Side-chain choices for a minibinder against the ribonuclease VapC

The target is VapC, a bacterial ribonuclease. The binding site lies across two of its helices and the short loop that follows the later one.

Target sequence: MTPDVNVLVAAFRPDHPRHLPARAWLDDAVIQAASGRASLMLLGTVVTGFLRISTNSKIFRETDPLQDLIDFVDSLLSCPGLQFQSQGATWANLRQVCLTQQASGNLITDAWIAAMVVQSGETLCTFDRDFTRLLPPGQLHLLKP

Starting minibinder, 73 residues: QSLLDFESIESPLPVLEFAIGLLKRFRRRGRLTPALERQVDAFIESVREIFARGPTPEDRAELRRRAAEIAAQ

Folding the sequences together gives this model.
């Protein structure tokens, strides 16, 4: 299992409209990983996106202090069964995802994450329906808002 | 500040958030020593081991006791 940026943002912010479904999914994913029933992976690109979006005053009127965001990621990675994936997608995989789906604009950013998800064999958890175009159904978990 | 319910917590995540929050609090107040940092790190490692195998009531009581001792510093 691996969360998208929007799931981490929502799970971190108690006042986020989608906090409850995101935090519930994350807590359950952590329980499964701790018991060895599943793997839970944080993609380096997703963690970077989480930090960037959460500190952006054009997105949030009250942005989060960087230390609080780092502390949250540290808490996650301190859980048993949590893994950090620092390696990105290969150019071959990214190229294939982009060409197969005729990706353009914002879908290209999602194609990078999709290529990493396919390469890792994980299931992506996201609120973003655009991933239905980029991932096999067996590698996508759409959260309902 | 908030009291964790160690008796019913199923996820290690809230416990680890609490422990890392203690490090932040001690650092901000100028009370973080190498000894205190090692004590929190040892607590974190115990949480990881306990939740990996499934906490017993005795494990939960011990985690609660150790958390209270660290927080009182």
């Amino acid at each position: 299992m691996t969360p998208d940026v929007n799931v981490l943002v929502a799970a971190f912010r108690p006042d986020h409209p989608r906090h409850l479904p995101a935090r519930a999914w994350l807590d359950d994913a952590v329980i499964q990983a701790a018991s060895g029933r599943a793997s839970l992976m944080l993609l380096g690109t997703v963690v970077t996106g989480f930090l960037r979006i959460s500190t952006n005053s054009k997105i949030f009127r009250e942005t989060d202090p960087l230390q609080d965001l780092i502390d949250f990621v540290d808490s996650l990675l301190s859980c048993p069964g949590l893994q950090f994936q620092s390696q990105g997608a290969t150019w071959a995989n990214l190229r294939q995802v982009c060409l197969t789906q005729q990706a353009s604009g914002n879908l290209i950013t999602d194609a990078w994450i999709a290529a990493m998800v396919v390469q890792s064999g994980e299931t992506l958890c996201t609120f973003d329906r655009d991933f239905t175009r980029l991932l096999p159904p067996g590698q996508l978990h759409l959260l309902k808002p | 500040q908030s009291l964790l319910d160690f008796e019913s917590i199923e996820s290690p995540l809230p416990v680890l958030e609490f422990a890392i929050g203690l490090l932040k609090r001690f650092r901000r107040r100028g009370r973080l020593t190498p000894a205190l940092e090692r004590q929190v790190d040892a607590f974190i490692e115990s949480v990881r081991e306990i939740f990996a195998r499934g906490p017993t009531p005795e494990d939960r009581a011990e985690l609660r006791r150790r958390a209270a001792e660290i927080a009182a510093q």

At the start, Pro12, Leu13, Leu16 and Ile20 on the binder's first helix provide most of the packing. On the same helix, Glu17 and Lys24 form salt bridges with target Arg23 and Asp68, respectively. The binder's second helix brings Arg48 and Ala52 to the target's Ser78 to Pro80 stretch.

All structures and outcomes here come from computational predictions of the interface, not from measurements. Each variant is built on and compared with the parent, meaning the best design so far.

1. The K24R variant's affinity is predicted to rise above the parent's. Binder Lys24 pairs with target Asp68, whereas arginine pairs with target Asp71 and both packs against and hydrogen-bonds to Gln67. Its broad guanidinium group probably serves an acid and a neighboring amide together more easily than lysine's single amine can. K24R is carried forward.

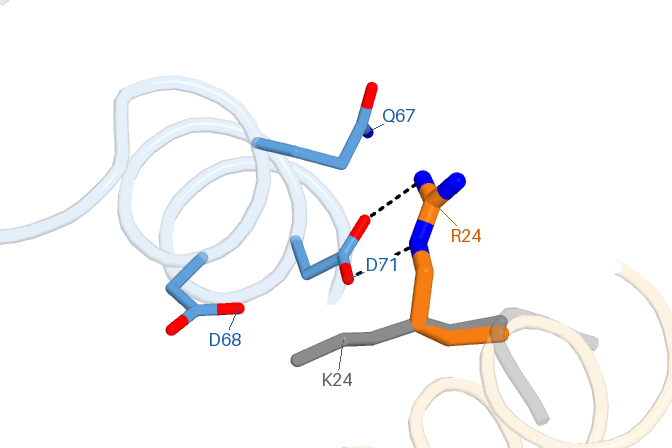
K24R, with the old side chain in gray, the new one in orange, and target Gln67, Asp68 and Asp71 in blue. Dashes in these pictures mark polar contacts in a single prediction; the text follows the consensus of the predictions, so the two can differ.

2. Versus the parent, I20Y is predicted to bind far worse. Ile20, on the binder's first helix, rests against target Asp71, Asp74 and Ser75. The tyrosine variant has no reliable bound structure, so the cause is uncertain, but its hydroxyl may be hard to fit or costly to bury here.

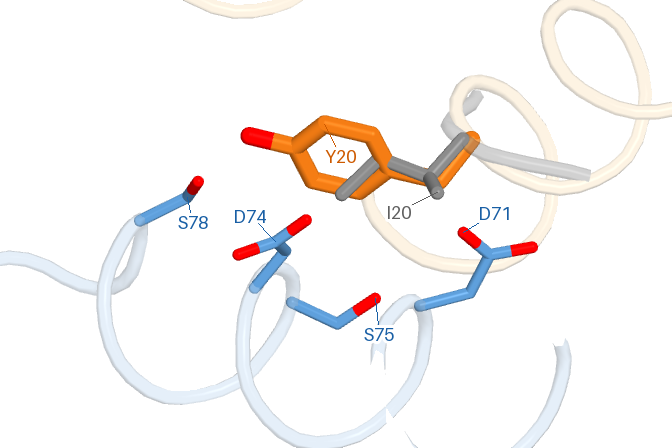
I20Y laid onto the earlier design's pose, with target Asp71, Asp74, Ser75 and Ser78.

3. With L16K and R48M together, predicted binding weakens sharply. In the parent, Leu16 covers target Ser75, Ser78 and Cys79, while Arg48 hydrogen-bonds to the Ser78 backbone. The variant cannot be placed with confidence. Burying a lysine charge or losing arginine's hydrogen bond could each hurt, and this pair does not separate the two.

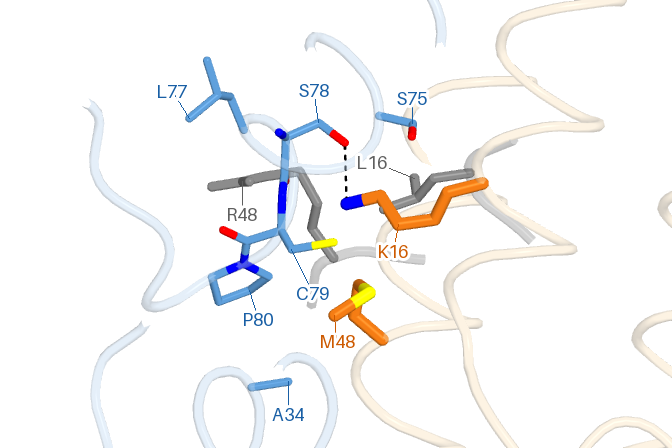
L16K and R48M, with target Ala34, Ser75 and Leu77 through Pro80.

4. The variant carrying I20L and R48F is expected to be much looser than the parent. No dependable complex emerges. Leucine changes the shape presented to target Asp71, Asp74 and Ser75, and phenylalanine cannot donate arginine's hydrogen bond to target Ser78. Either edit, or both, could be responsible.

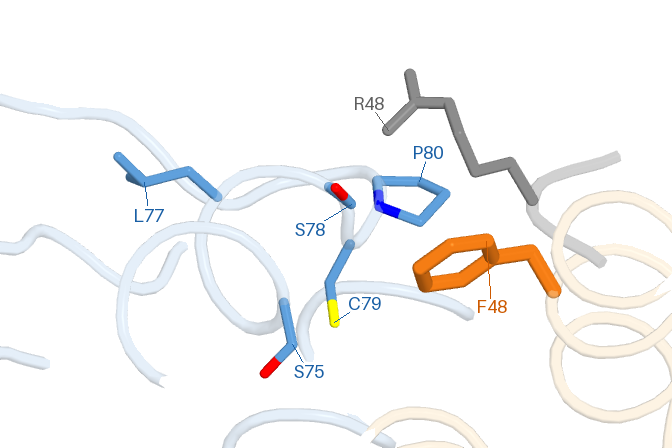
R48F, with target Ser75 and Leu77 through Pro80.

5. Grafting L13M onto the parent greatly loosens its predicted grip on the target. Binder Leu13 sits between the two target helices, against Leu26, Val30, Ser75, Leu76 and Cys79. Methionine is also hydrophobic, yet gives no convincing binding mode. This largely nonpolar patch may need leucine's compact branch more than a longer, flexible chain.

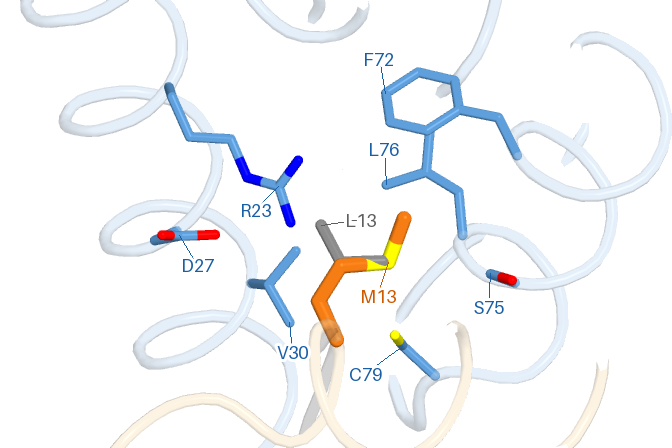
L13M, with target Arg23, Asp27, Val30, Phe72, Ser75, Leu76 and Cys79.

6. The L16I variant's computed affinity sinks far below the parent's. Binder Leu16 lies over target Ser75, Ser78 and Cys79, and the variant's placement is too uncertain to compare. Isoleucine has the same size but branches nearer the backbone, which could spoil the fit or strain the binder's first helix.

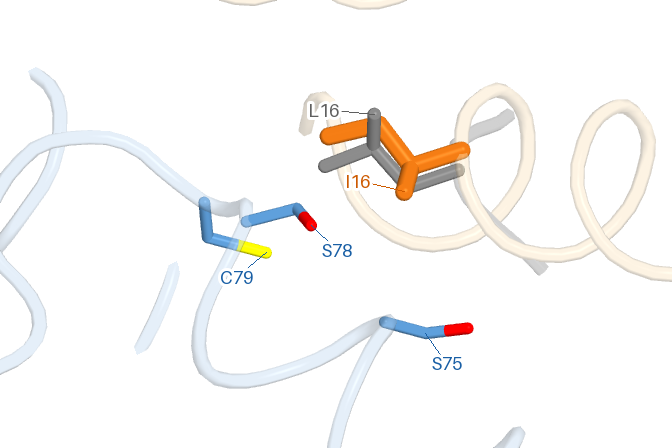
L16I laid onto the earlier design's pose, with target Ser75, Ser78 and Cys79.

7. Versus the parent, S11K binds worse in the prediction. Ser11, in the loop before the binder's first helix, touches target Ile31, while lysine turns to target Asp27 and forms a salt bridge. Meanwhile, binder Pro12 and Leu13 lose target Cys79, and binder Ile20 loses target Asp74. The new charge pair apparently fails to repay the lost packing.

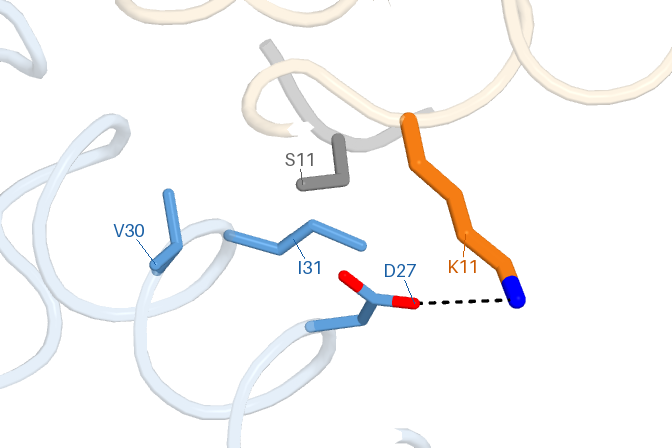
S11K, with target Asp27, Val30 and Ile31.

8. With S11V, modelled binding weakens greatly. Valine might seem a natural partner for target Ile31, which the serine touches, but the variant finds no well-defined position on the target. Taken with the lysine result, this suggests that the binder loop prefers a small polar residue just ahead of the helix.

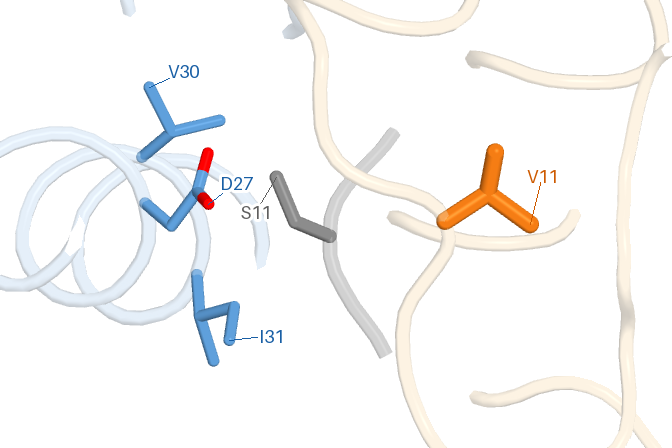
S11V laid onto the earlier design's pose, with target Asp27, Val30 and Ile31.

9. The I20F variant is expected to be tighter than the parent. Phenylalanine meets the same target residues as isoleucine: Asp71, Asp74 and Ser75. Nearby, binder Arg24 gains a salt bridge with target Asp68 and loses its hydrogen bond to Gln67. The flat ring may cover this helix surface more fully, without the burden of tyrosine's hydroxyl. I20F joins K24R in the parent.

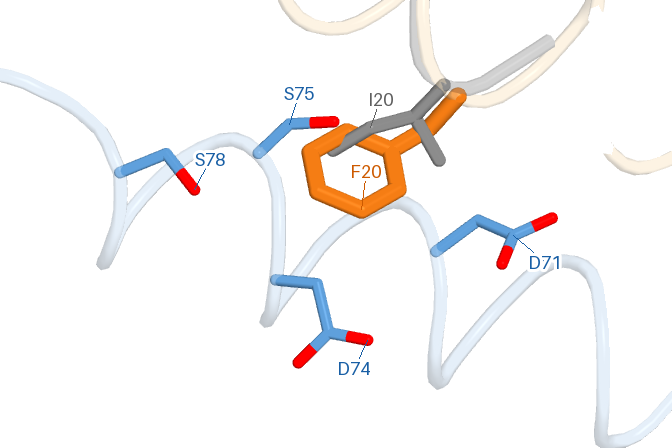
I20F, with target Asp71, Asp74, Ser75 and Ser78.

10. Putting R48Y into the parent is predicted to loosen its grip severely. Arg48, on the binder's second helix, leans on target Ser78 and hydrogen-bonds to its backbone. The tyrosine variant yields no trustworthy complex. Tyrosine can donate a hydrogen bond too, but its rigid ring may hold the donor in an unsuitable place.

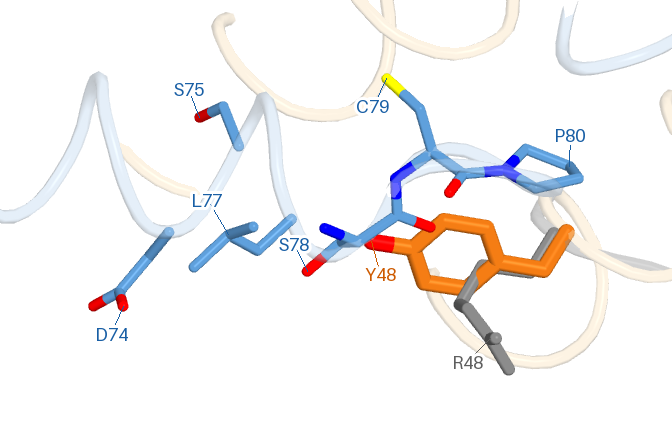
R48Y laid onto the earlier design's pose, with target Asp74, Ser75 and Leu77 through Pro80.

11. The E17R variant's predicted affinity falls below the parent's. Both side chains touch target Phe72, but glutamate's salt bridge with target Arg23 gives way to two positive charges close together. Binder Leu13 also loses target Arg23 and Leu26. Repulsion is the likely cause, and a new contact between binder Pro12 and target Ala34 does not make up for it.

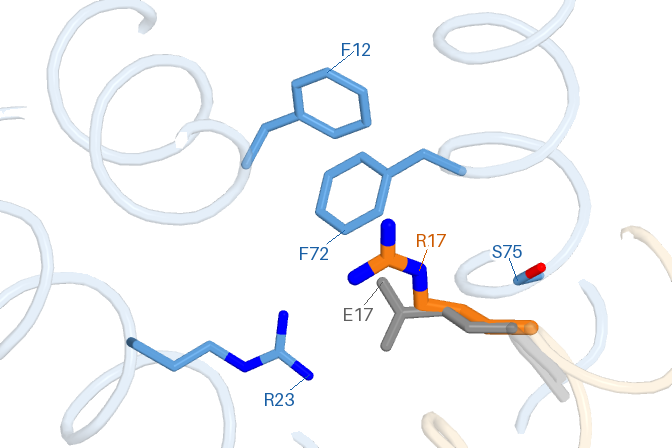
E17R, with target Phe12, Arg23, Phe72 and Ser75.

12. Versus the parent, D41M with R48W is predicted to bind better. Binder position 41, on the second helix, makes no lasting target contact either way. Trp48 keeps the hydrogen bond to the target's Ser78 backbone, adds another to that residue, and spreads onto Val30, Ala34, Cys79 and Pro80. Binder Ala52 gains target Ala34 and Ser35, while contacts around binder Pro12 rearrange. The indole's broad face and NH donor plausibly explain the gain, though Met41 may contribute. Both edits are carried forward.

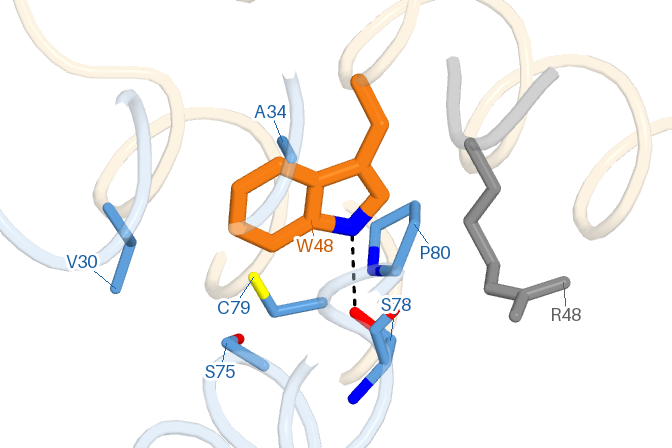
R48W, with target Val30, Ala34, Ser75 and Ser78 through Pro80.

13. With W48Y and A52H, computed binding weakens drastically. The variant has no credible docked arrangement. Tyrosine may fail to reproduce tryptophan's packing and hydrogen bonds around target Ser78, and histidine may crowd target Ala34 and Ser35, where alanine fits. Their separate effects are unknown.

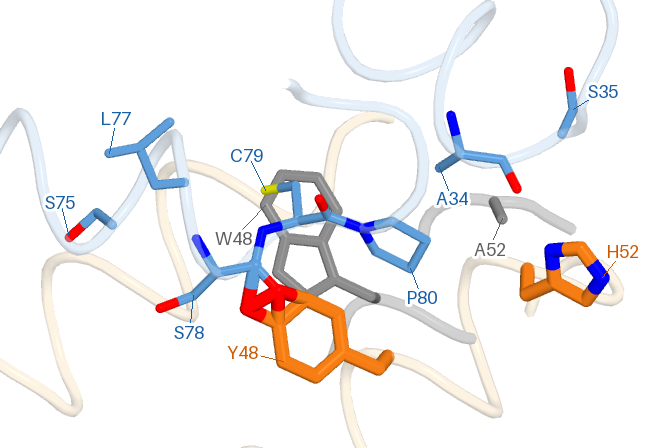
W48Y and A52H, with target Ala34, Ser35, Ser75 and Leu77 through Pro80.

14. The W48M variant is expected to be far looser than the parent. Methionine still touches target Ser78 and Pro80, but gives up Val30, Ala34, Cys79 and the hydrogen bonds to Ser78. Binder Ala52 also loses target Ala34. Since both designs carry Met41, this points to the tryptophan itself as important.

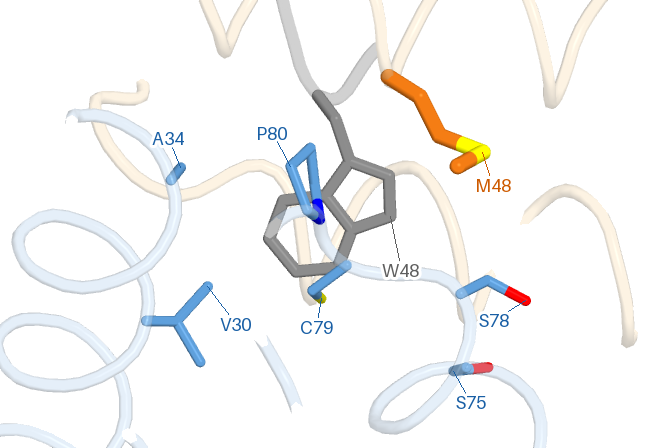
W48M, with target Val30, Ala34, Ser75 and Ser78 through Pro80.

15. Grafting F51I onto the parent loosens its modelled grip. Phe51, on the binder's second helix, only grazes target Ile31. Isoleucine packs against that residue, but binder Pro12 loses its own contact with it. This exchange does not clearly explain the drop.

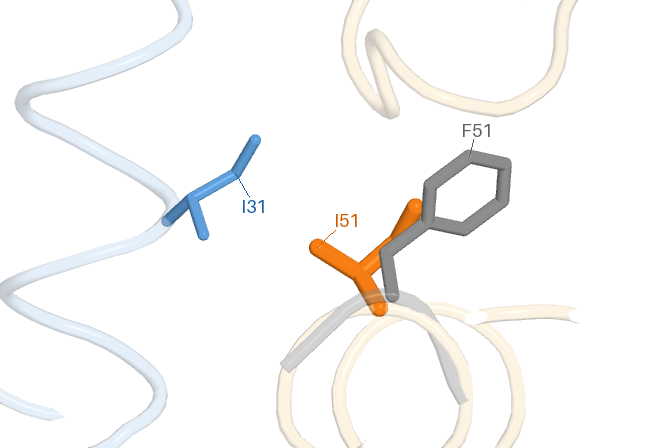
F51I, with target Ile31.

16. The F20T variant's affinity is predicted to sink far below the parent's. Binder Phe20 now spans target Asp71, Asp74, Ser75 and Ser78, whereas threonine reaches only Asp71. Binder Leu13 loses target Ser75 and Leu76, and binder Leu16 loses its backbone hydrogen bond to Ser75. Binder Arg24 and Arg27 pick up target Asp68 and Gln67, respectively, suggesting that the smaller side chain lets the helix shift out of its seat.

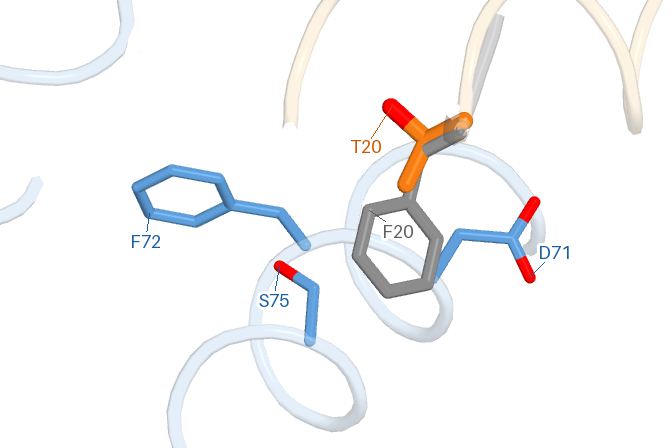
F20T, with the old binder laid onto the new pose, beside target Asp71, Phe72 and Ser75.

17. Versus the parent, P12L is predicted to bind much worse. Pro12 begins the binder's first helix and sits against target Val30 and Ile31. With leucine, the bound geometry is unresolved. Proline may both fix the start of the helix and offer a compact nonpolar surface that leucine cannot mimic.

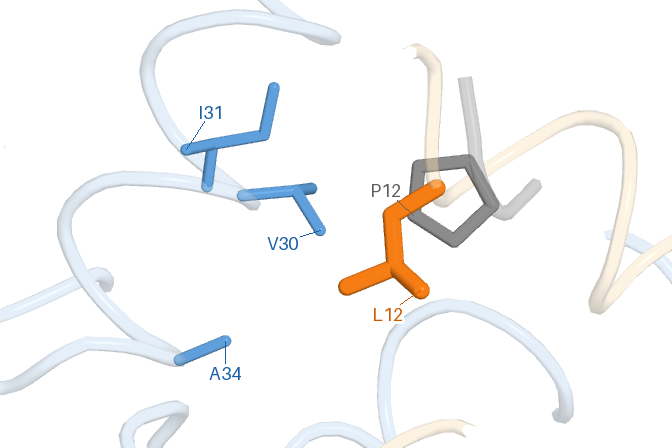
P12L, with target Val30, Ile31 and Ala34.

The best design overall is variant 12, which carries I20F, K24R, D41M and R48W. It is predicted to bind far better than the start, and its interface is modelled with confidence.

Final sequence: QSLLDFESIESPLPVLEFAFGLLRRFRRRGRLTPALERQVMAFIESVWEIFARGPTPEDRAELRRRAAEIAAQ

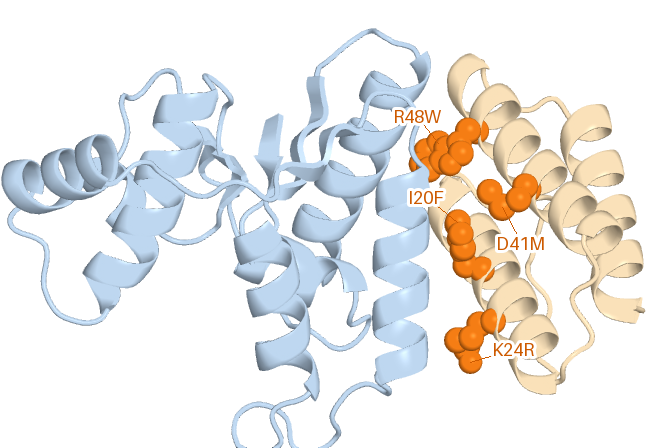
The whole final complex, with the target in pale blue, the binder in pale orange and the side chains that differ from the start as orange spheres.

For this target, the predictions favor a closely fitted nonpolar strip on the binder's first helix. Pro12 meets target Val30 and Ile31, Leu13 bridges the two target helices, Leu16 rests on target Ser75, and Phe20 covers the surface from target Asp71 to Ser78. Complementary charges flank the strip, with Glu17 facing target Arg23 and Arg24 facing target Asp71. On the second helix they favor Trp48, which combines broad packing with hydrogen bonds to target Ser78. A small Ala52 fits beside it, though that position is never changed alone.

The predictions disfavor lysine or valine in place of binder Ser11, a positive charge at 17, tyrosine or threonine at 20, and tyrosine or methionine at 48. The nonpolar swaps P12L, L13M, L16I and F51I also lower predicted binding, so side-chain shape appears to matter here as well as hydrophobicity.